The target is a diguanylate cyclase from Methylobacteriaceae.

Target sequence: MSQRTGRPPSLLVVDADHFKRYNDRQGHAVGDEVLNGLARCLSAGVHRPDDLVARVGGEGFAILLPDTDREGAMRIAGKVHETVATLAVPSAGVEAGAVTVSVGVAVEDGSEEMGDLYRRADAALYEAKDAGRNQTCVAISADLDTACSRVAA

Starting minibinder sequence: MFTKEDLKNNVSQAIEQIEKSGNISEKILEYYEAVFAGFIAKHGIENYEEEFSELREAYEEVKKKQQ

This is the structural model for those sequences.
Amino acid sequence: MSQRTGRPPSLLVVDADHFKRYNDRQGHAVGDEVLNGLARCLSAGVHRPDDLVARVGGEGFAILLPDTDREGAMRIAGKVHETVATLAVPSAGVEAGAVTVSVGVAVEDGSEEMGDLYRRADAALYEAKDAGRNQTCVAISADLDTACSRVAA
Amino acid sequence: MFTKEDLKNNVSQAIEQIEKSGNISEKILEYYEAVFAGFIAKHGIENYEEEFSELREAYEEVKKKQQ
């Protein structure tokens, strides 16, 4: 395994698939329980003290992974999907496997600006949703091309 | 819609992480700031100087406690 010192960061942007369905069915209390469960799942999938999990809107999260290359970021995205698959909200009748997320990944890889990282990850997230949700897409370099990778079960 | 309140919440989360970690490097703080700048630019958030100042102040407080 290569040394991680000096590598640029990666960013994941994560969005709960079909989240308004939970609010519509059971009201905001159930939606809040699903979001809290997702926050725990995302935090459990990242273990390093420098990793940041942040809420970005009503049903979205961002995960900043310092010193993490593409392979590492994709491994973390895989763990996110696996952990979310275990999420259950018994009070709302939400069984494990019912909640899924879409993930967009951007790797800061010698690009011109750090500020573009979120924009690229967000674009990759939209591509994951357009491709059918419940998957990860990764932004490829600064030219804004994206590639989607389905998460293997 | 991502709003200024969402930015404030993100900054609060970052502050919590800095306080829990107790050992965030300045380079890592700069990465947090760059991500937030991306949110600001994408969503046209205005008057965000206070949020960045709060984040930096929290970092400096943690750094002081370790000295």

All structures and binding effects described here were computed, not measured.

The first variant, Q17K+Y31E, was predicted to strengthen binding greatly and became the incumbent. In the binder's first helix, Lys17 kept the hydrogen bonds Gln17 had made to the backbone of target Pro49 and Asp51, and added packing on Leu52. In the second helix, Glu31 retained only Pro9 of the hydrophobic patch Tyr31 had covered, while binder Lys27 gained a bond to the target's Arg7 backbone. Lysine plausibly suited the acidic loop around Asp51, but neither mutation was tested alone.

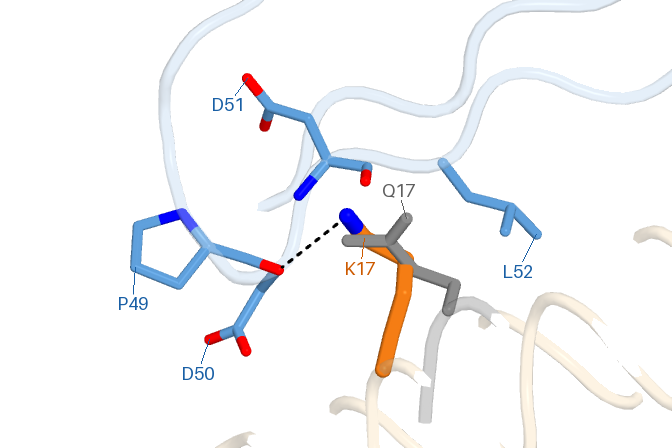
Q17K beside target Pro49, Asp50, Asp51 and Leu52, with the old side chain gray, the new one orange and target residues blue. Each close-up shows one of several predicted models, with close polar atoms joined by dashes; the description keeps to bonds found in a majority of the models.

With K27N+F39W, the modelled interaction got much weaker, and no reliable pose emerged. Asparagine could not reproduce Lys27's salt bridge to target Asp67, and tryptophan may have been too large for Phe39's place against target Ala54, Val56, Ala62 and Tyr118.

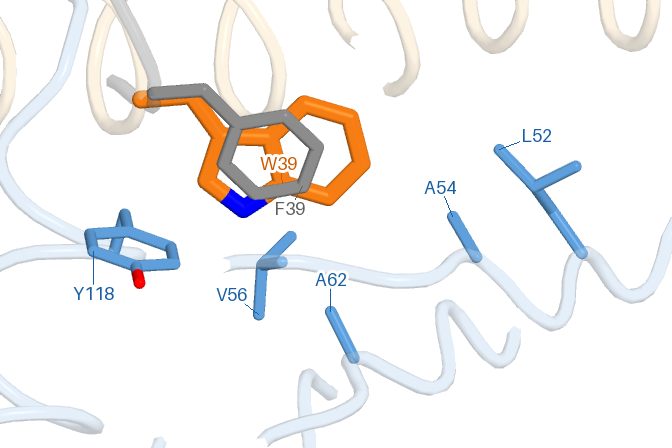
F39W with target Leu52, Ala54, Val56, Ala62 and Tyr118.

F2M+I28F+F36I+A37F was predicted to weaken binding severely, leaving the binder's placement uncertain. All four original residues had packed on the target: Phe2 on Arg55 through Gly57, Ile28 on Asp50 and Pro66, Phe36 on Leu52, and Ala37 on Met114. Rings at 28 and 37 may have crowded the interface.

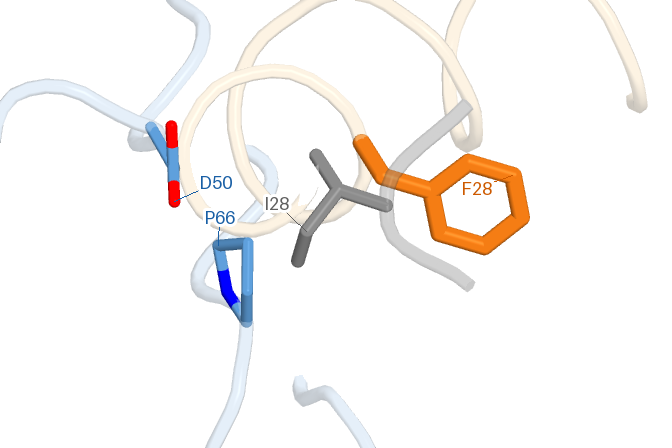
I28F near target Asp50 and Pro66, with the variant superimposed on the earlier design's pose.

I24M+L29F+V35L strengthened the modelled interaction and was carried forward. Val35, in the second helix, had rested on target Leu64, and the longer leucine reached Leu11 as well. Met24 only grazed target Asp50 and Phe29 made no lasting contact, so better filling of the hydrophobic surface by Leu35 was a plausible, though unisolated, explanation.

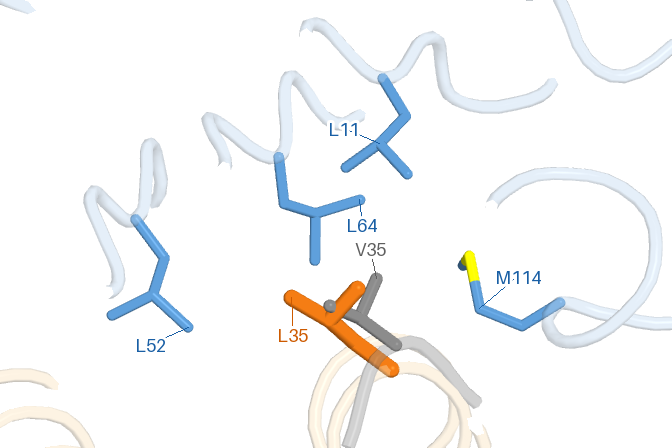
V35L among target Leu11, Leu52, Leu64 and Met114.

Predicted binding fell sharply with F2I+K17R+E30D+A34F, which could not be placed with confidence. Glu30 had made no steady contact, but the other mutations altered Phe2's packing on target Arg55 and Val56, Lys17's backbone bonds, and Ala34's contact with target Met114. A ring in place of that small alanine was one possible source of strain.

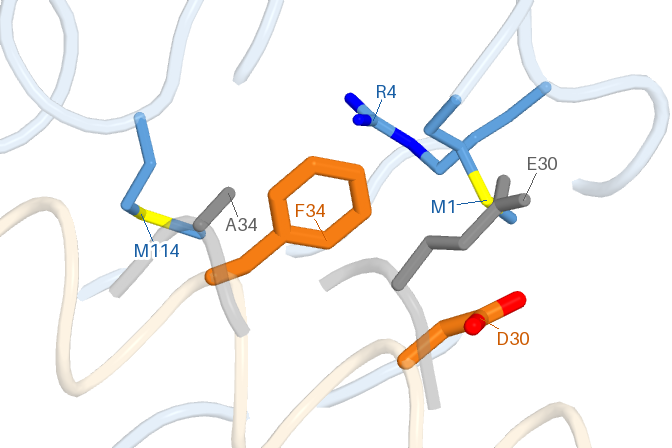
A34F and E30D with target Met1, Arg4 and Met114.

The modelled interaction got stronger with A34D+F39L, which became the incumbent. Asp34 still lay against target Met114, while Leu39 kept Val56 and Tyr118 but gave up Ala54 and Ala62. Binder Asn10 gained packing on target Arg55, and Lys42 lost its salt bridge to target Asp122. With so much contact surrendered, these changes did not readily explain the gain.

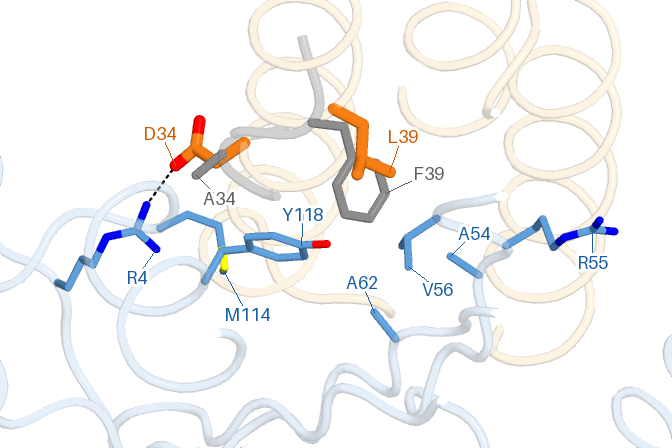
F39L and A34D with target Arg4, Ala54, Val56, Ala62, Met114 and Tyr118.

K17Y+S21R+Y32H+H43I was predicted to weaken binding drastically and gave no dependable pose. Every replaced residue had made a hydrogen bond to the target: Lys17 to the Asp51 backbone, Ser21 to Asp50, Tyr32 to the Asp50 backbone, and His43 to the Val56 backbone. Tyr32 had also packed on target Leu52 and Leu64, a double role that the shorter histidine would probably struggle to fill.

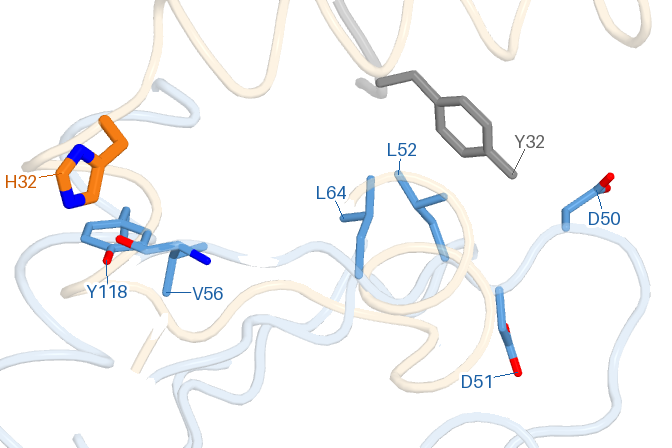
Y32H, superimposed on the earlier design's pose, with target Asp50, Asp51, Leu52 and Leu64.

K20A+I28T left predicted binding essentially unchanged, so the incumbent stayed. Position 20 had no steady contact with either side chain. Threonine, branched like isoleucine, packed on the same target Asp50 and Pro66, suggesting that this site did not need a wholly nonpolar residue.

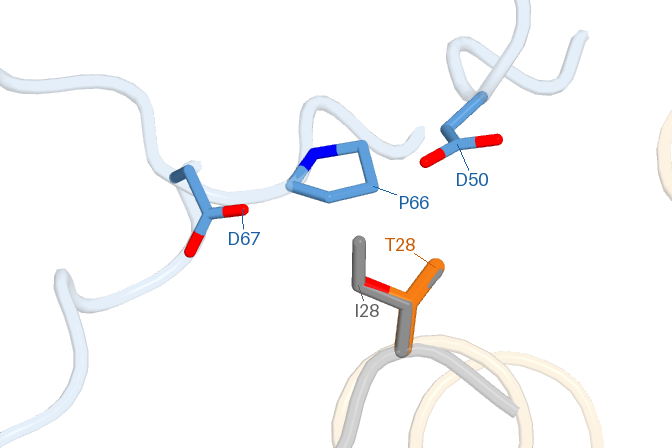
I28T beside target Asp50, Pro66 and Asp67.

For K17R+E31D+K42L+H43Q, the modelled interaction got far weaker. Arg17 preserved the bond to the target's Asp51 backbone, and Leu42 still packed on Tyr118. However, the shorter Asp31 lost Glu31's contact with target Met114, Gln43 lost the bond to the Val56 backbone, and binder Lys27 no longer paired with Asp67. These scattered losses may have added up.

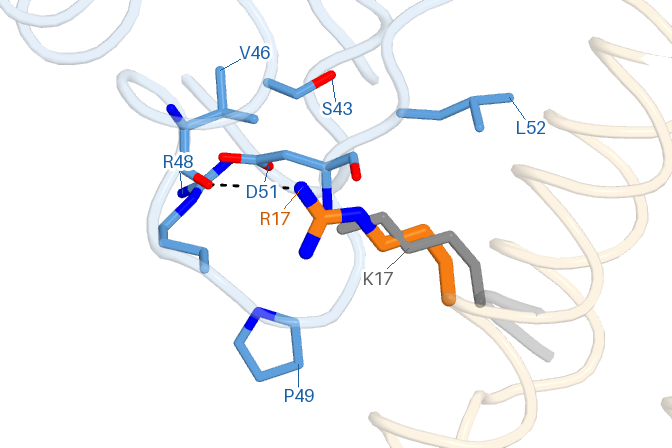
K17R with target Ser43, Val46, Arg48, Pro49, Asp51 and Leu52.

N9E+Q13V+K20A+G38M was predicted to strengthen binding and took over as the incumbent. Asn9 and Gly38 had made no steady contacts, whereas Glu9 formed a salt bridge with target Arg55 and Met38 packed on Tyr118, which binder Leu39 now left. Val13, like the glutamine before it, only brushed target Leu52 and Val53, and Ala20 stayed clear. Binder Lys17 also added bonds to the Arg48 and Pro49 backbone. The new charge pair and the methionine's cover of an aromatic ring may both have helped.

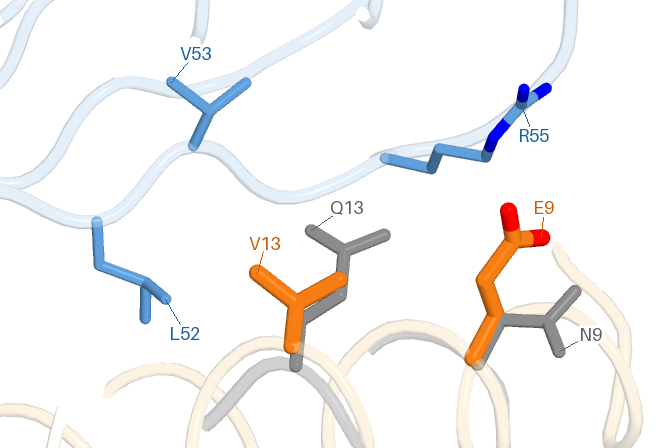
Q13V and N9E alongside target Leu52, Val53 and Arg55.

N10D+I28T made no appreciable difference to the modelled interaction and was not kept. Asp10 preserved Asn10's packing on target Ala54 and its bond to the Arg55 backbone, adding packing on Arg55 itself. Thr28 again matched isoleucine's contacts. An extra acid beside this arginine brought no evident benefit.

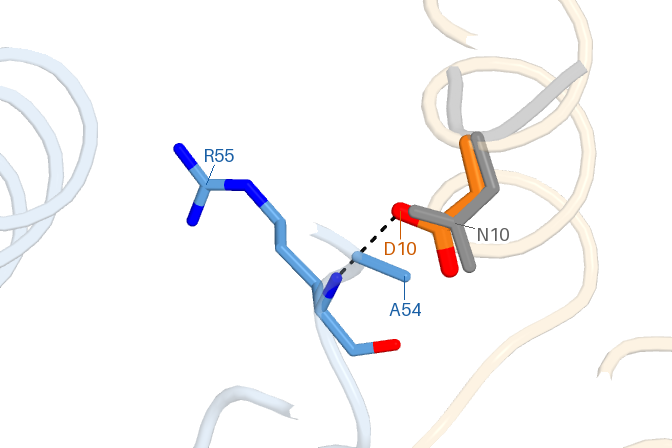
N10D next to target Ala54 and Arg55.

I28M+L35M was predicted to weaken binding. Met28 kept target Asp50 and Pro66, while Met35 lay on Ala62 and Leu64 instead of Met114, where Leu35 had by then settled. The salt bridges from binder Glu9 to Arg55 and from Lys27 to Asp67 both disappeared, so the long, flexible methionines may have shifted the helices slightly.

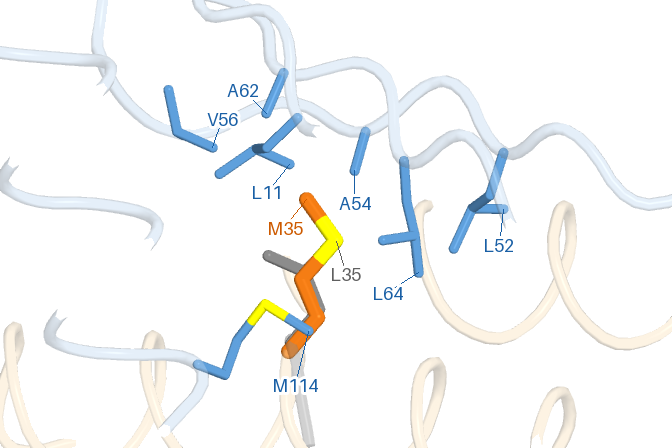
L35M among target Leu11, Leu52, Ala62, Leu64 and Met114.

The modelled interaction held about level with I28T+L35F, and the incumbent remained. Thr28 behaved as before, and Phe35 spread across target Leu11, Ala54, Ala62, Leu64 and Met114. Meanwhile, binder Glu9 lost its salt bridge and Phe2 lost target Gly57. There was evidently room for a ring, but its wider packing may have been offset elsewhere.

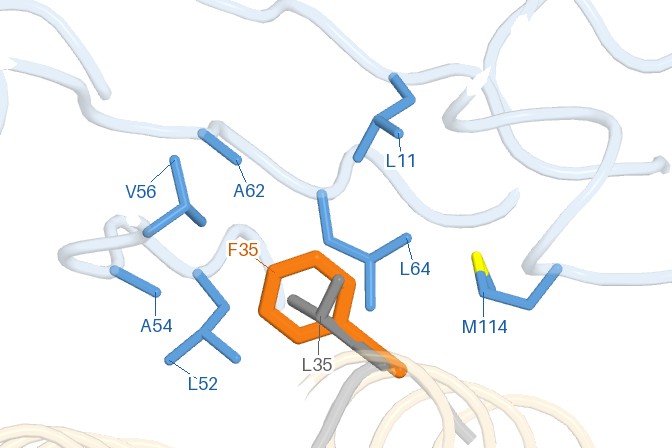
L35F among target Leu11, Ala54, Ala62, Leu64 and Met114.

I28V+D34E was likewise predicted to leave binding about the same and was set aside. Val28 still packed on target Asp50 and Pro66, and Glu34 on Met114. Both sites appeared to tolerate a one-carbon change in a chemically similar side chain.

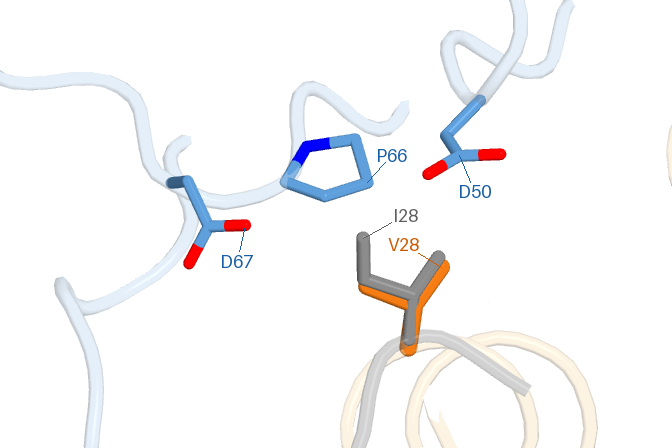
I28V beside target Asp50, Pro66 and Asp67.

With K17I+L39A+K42V, the modelled interaction got much weaker and the binder found no convincing position. Isoleucine had no amino group to donate Lys17's bonds to the backbone of target Arg48, Pro49 and Asp51. Shortening Leu39 and Lys42 probably also removed packing on target Val56 and Tyr118, respectively.

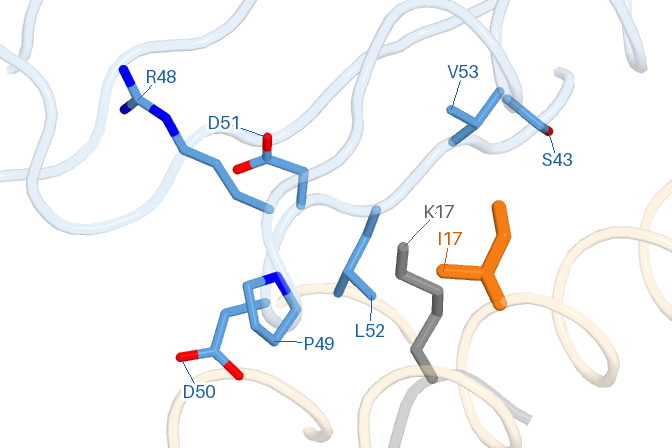
K17I with target Arg48, Pro49, Asp50, Asp51 and Leu52.

N10E+H43R was predicted to weaken binding. Glu10 kept the contacts with target Ala54 and Arg55, and Arg43 bonded to the backbone of Val56, which His43 now only skimmed. Binder Glu9 lost its salt bridge to Arg55, perhaps disturbed by the neighbouring glutamate. That bridge had also vanished in a neutral variant, so the contacts explained the decline only in part.

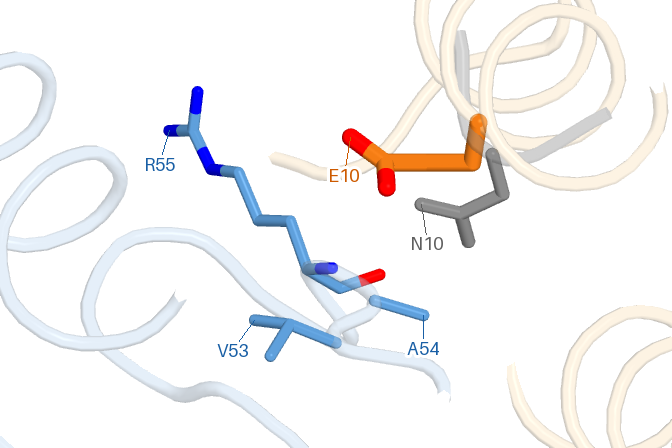
N10E next to target Val53, Ala54 and Arg55.

M24E+L35E weakened the modelled interaction severely, and no trustworthy pose remained. Met24, in the loop between the helices, had lightly touched target Asp50, which a glutamate might repel. Glu35 put a charge where leucine had packed on target Met114, in a hydrophobic patch where shedding its water would probably be costly.

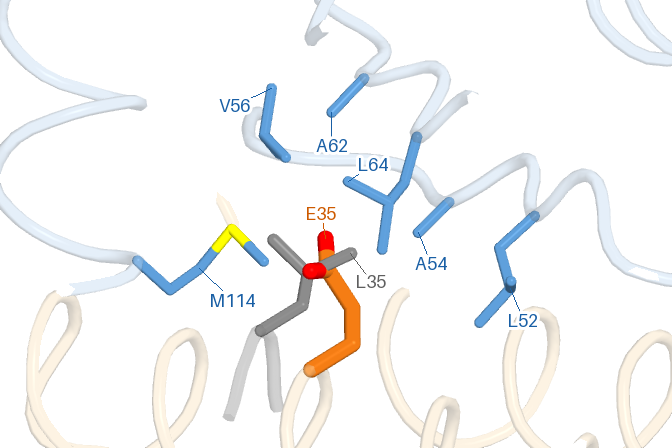
L35E among target Leu52, Ala54, Val56, Ala62, Leu64 and Met114.

The best design overall came from N9E+Q13V+K20A+G38M, built on Q17K+Y31E, I24M+L29F+V35L and A34D+F39L. It had a confidently modelled interface and was predicted to bind far more strongly than the starting design.

Final sequence: MFTKEDLKENVSVAIEKIEASGNMSEKIFEEYEDLFAMLIAKHGIENYEEEFSELREAYEEVKKKQQ

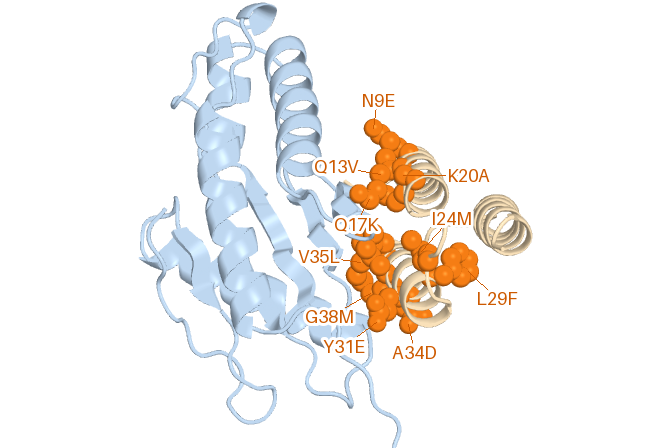
The whole final complex, with the target pale blue, the binder pale orange and side chains that differ from the start as orange spheres.

The predictions favored a hydrophobic centre with polar contacts around it, although mutations always came in groups, so each preference is an inference. At the centre, they favored binder Tyr32 and Phe36 on target Leu52, leucine or phenylalanine at 35 against Met114, and leucine at 39 on Val56. Phe2 covered the target's Arg55 to Gly57, while Met38 and Lys42 covered Tyr118. Position 28 suited a compact, branched residue, whether isoleucine, valine or threonine, against target Asp50 and Pro66.

Around that centre, the models favored Lys17, Ser21 and the Tyr32 hydroxyl bonding to the target's loop from Arg48 to Asp51, Lys27 pairing with Asp67, and Glu9 with asparagine or aspartate at 10 beside Arg55. Acids were accommodated at binder positions 31 and 34, by target Pro9 and Met114. The changes to avoid, each seen only in variants predicted to bind much more weakly, were replacing Lys17, Lys27 or Tyr32, putting a charge at 35, placing rings at 28, 34 or 37, and using tryptophan or alanine at 39.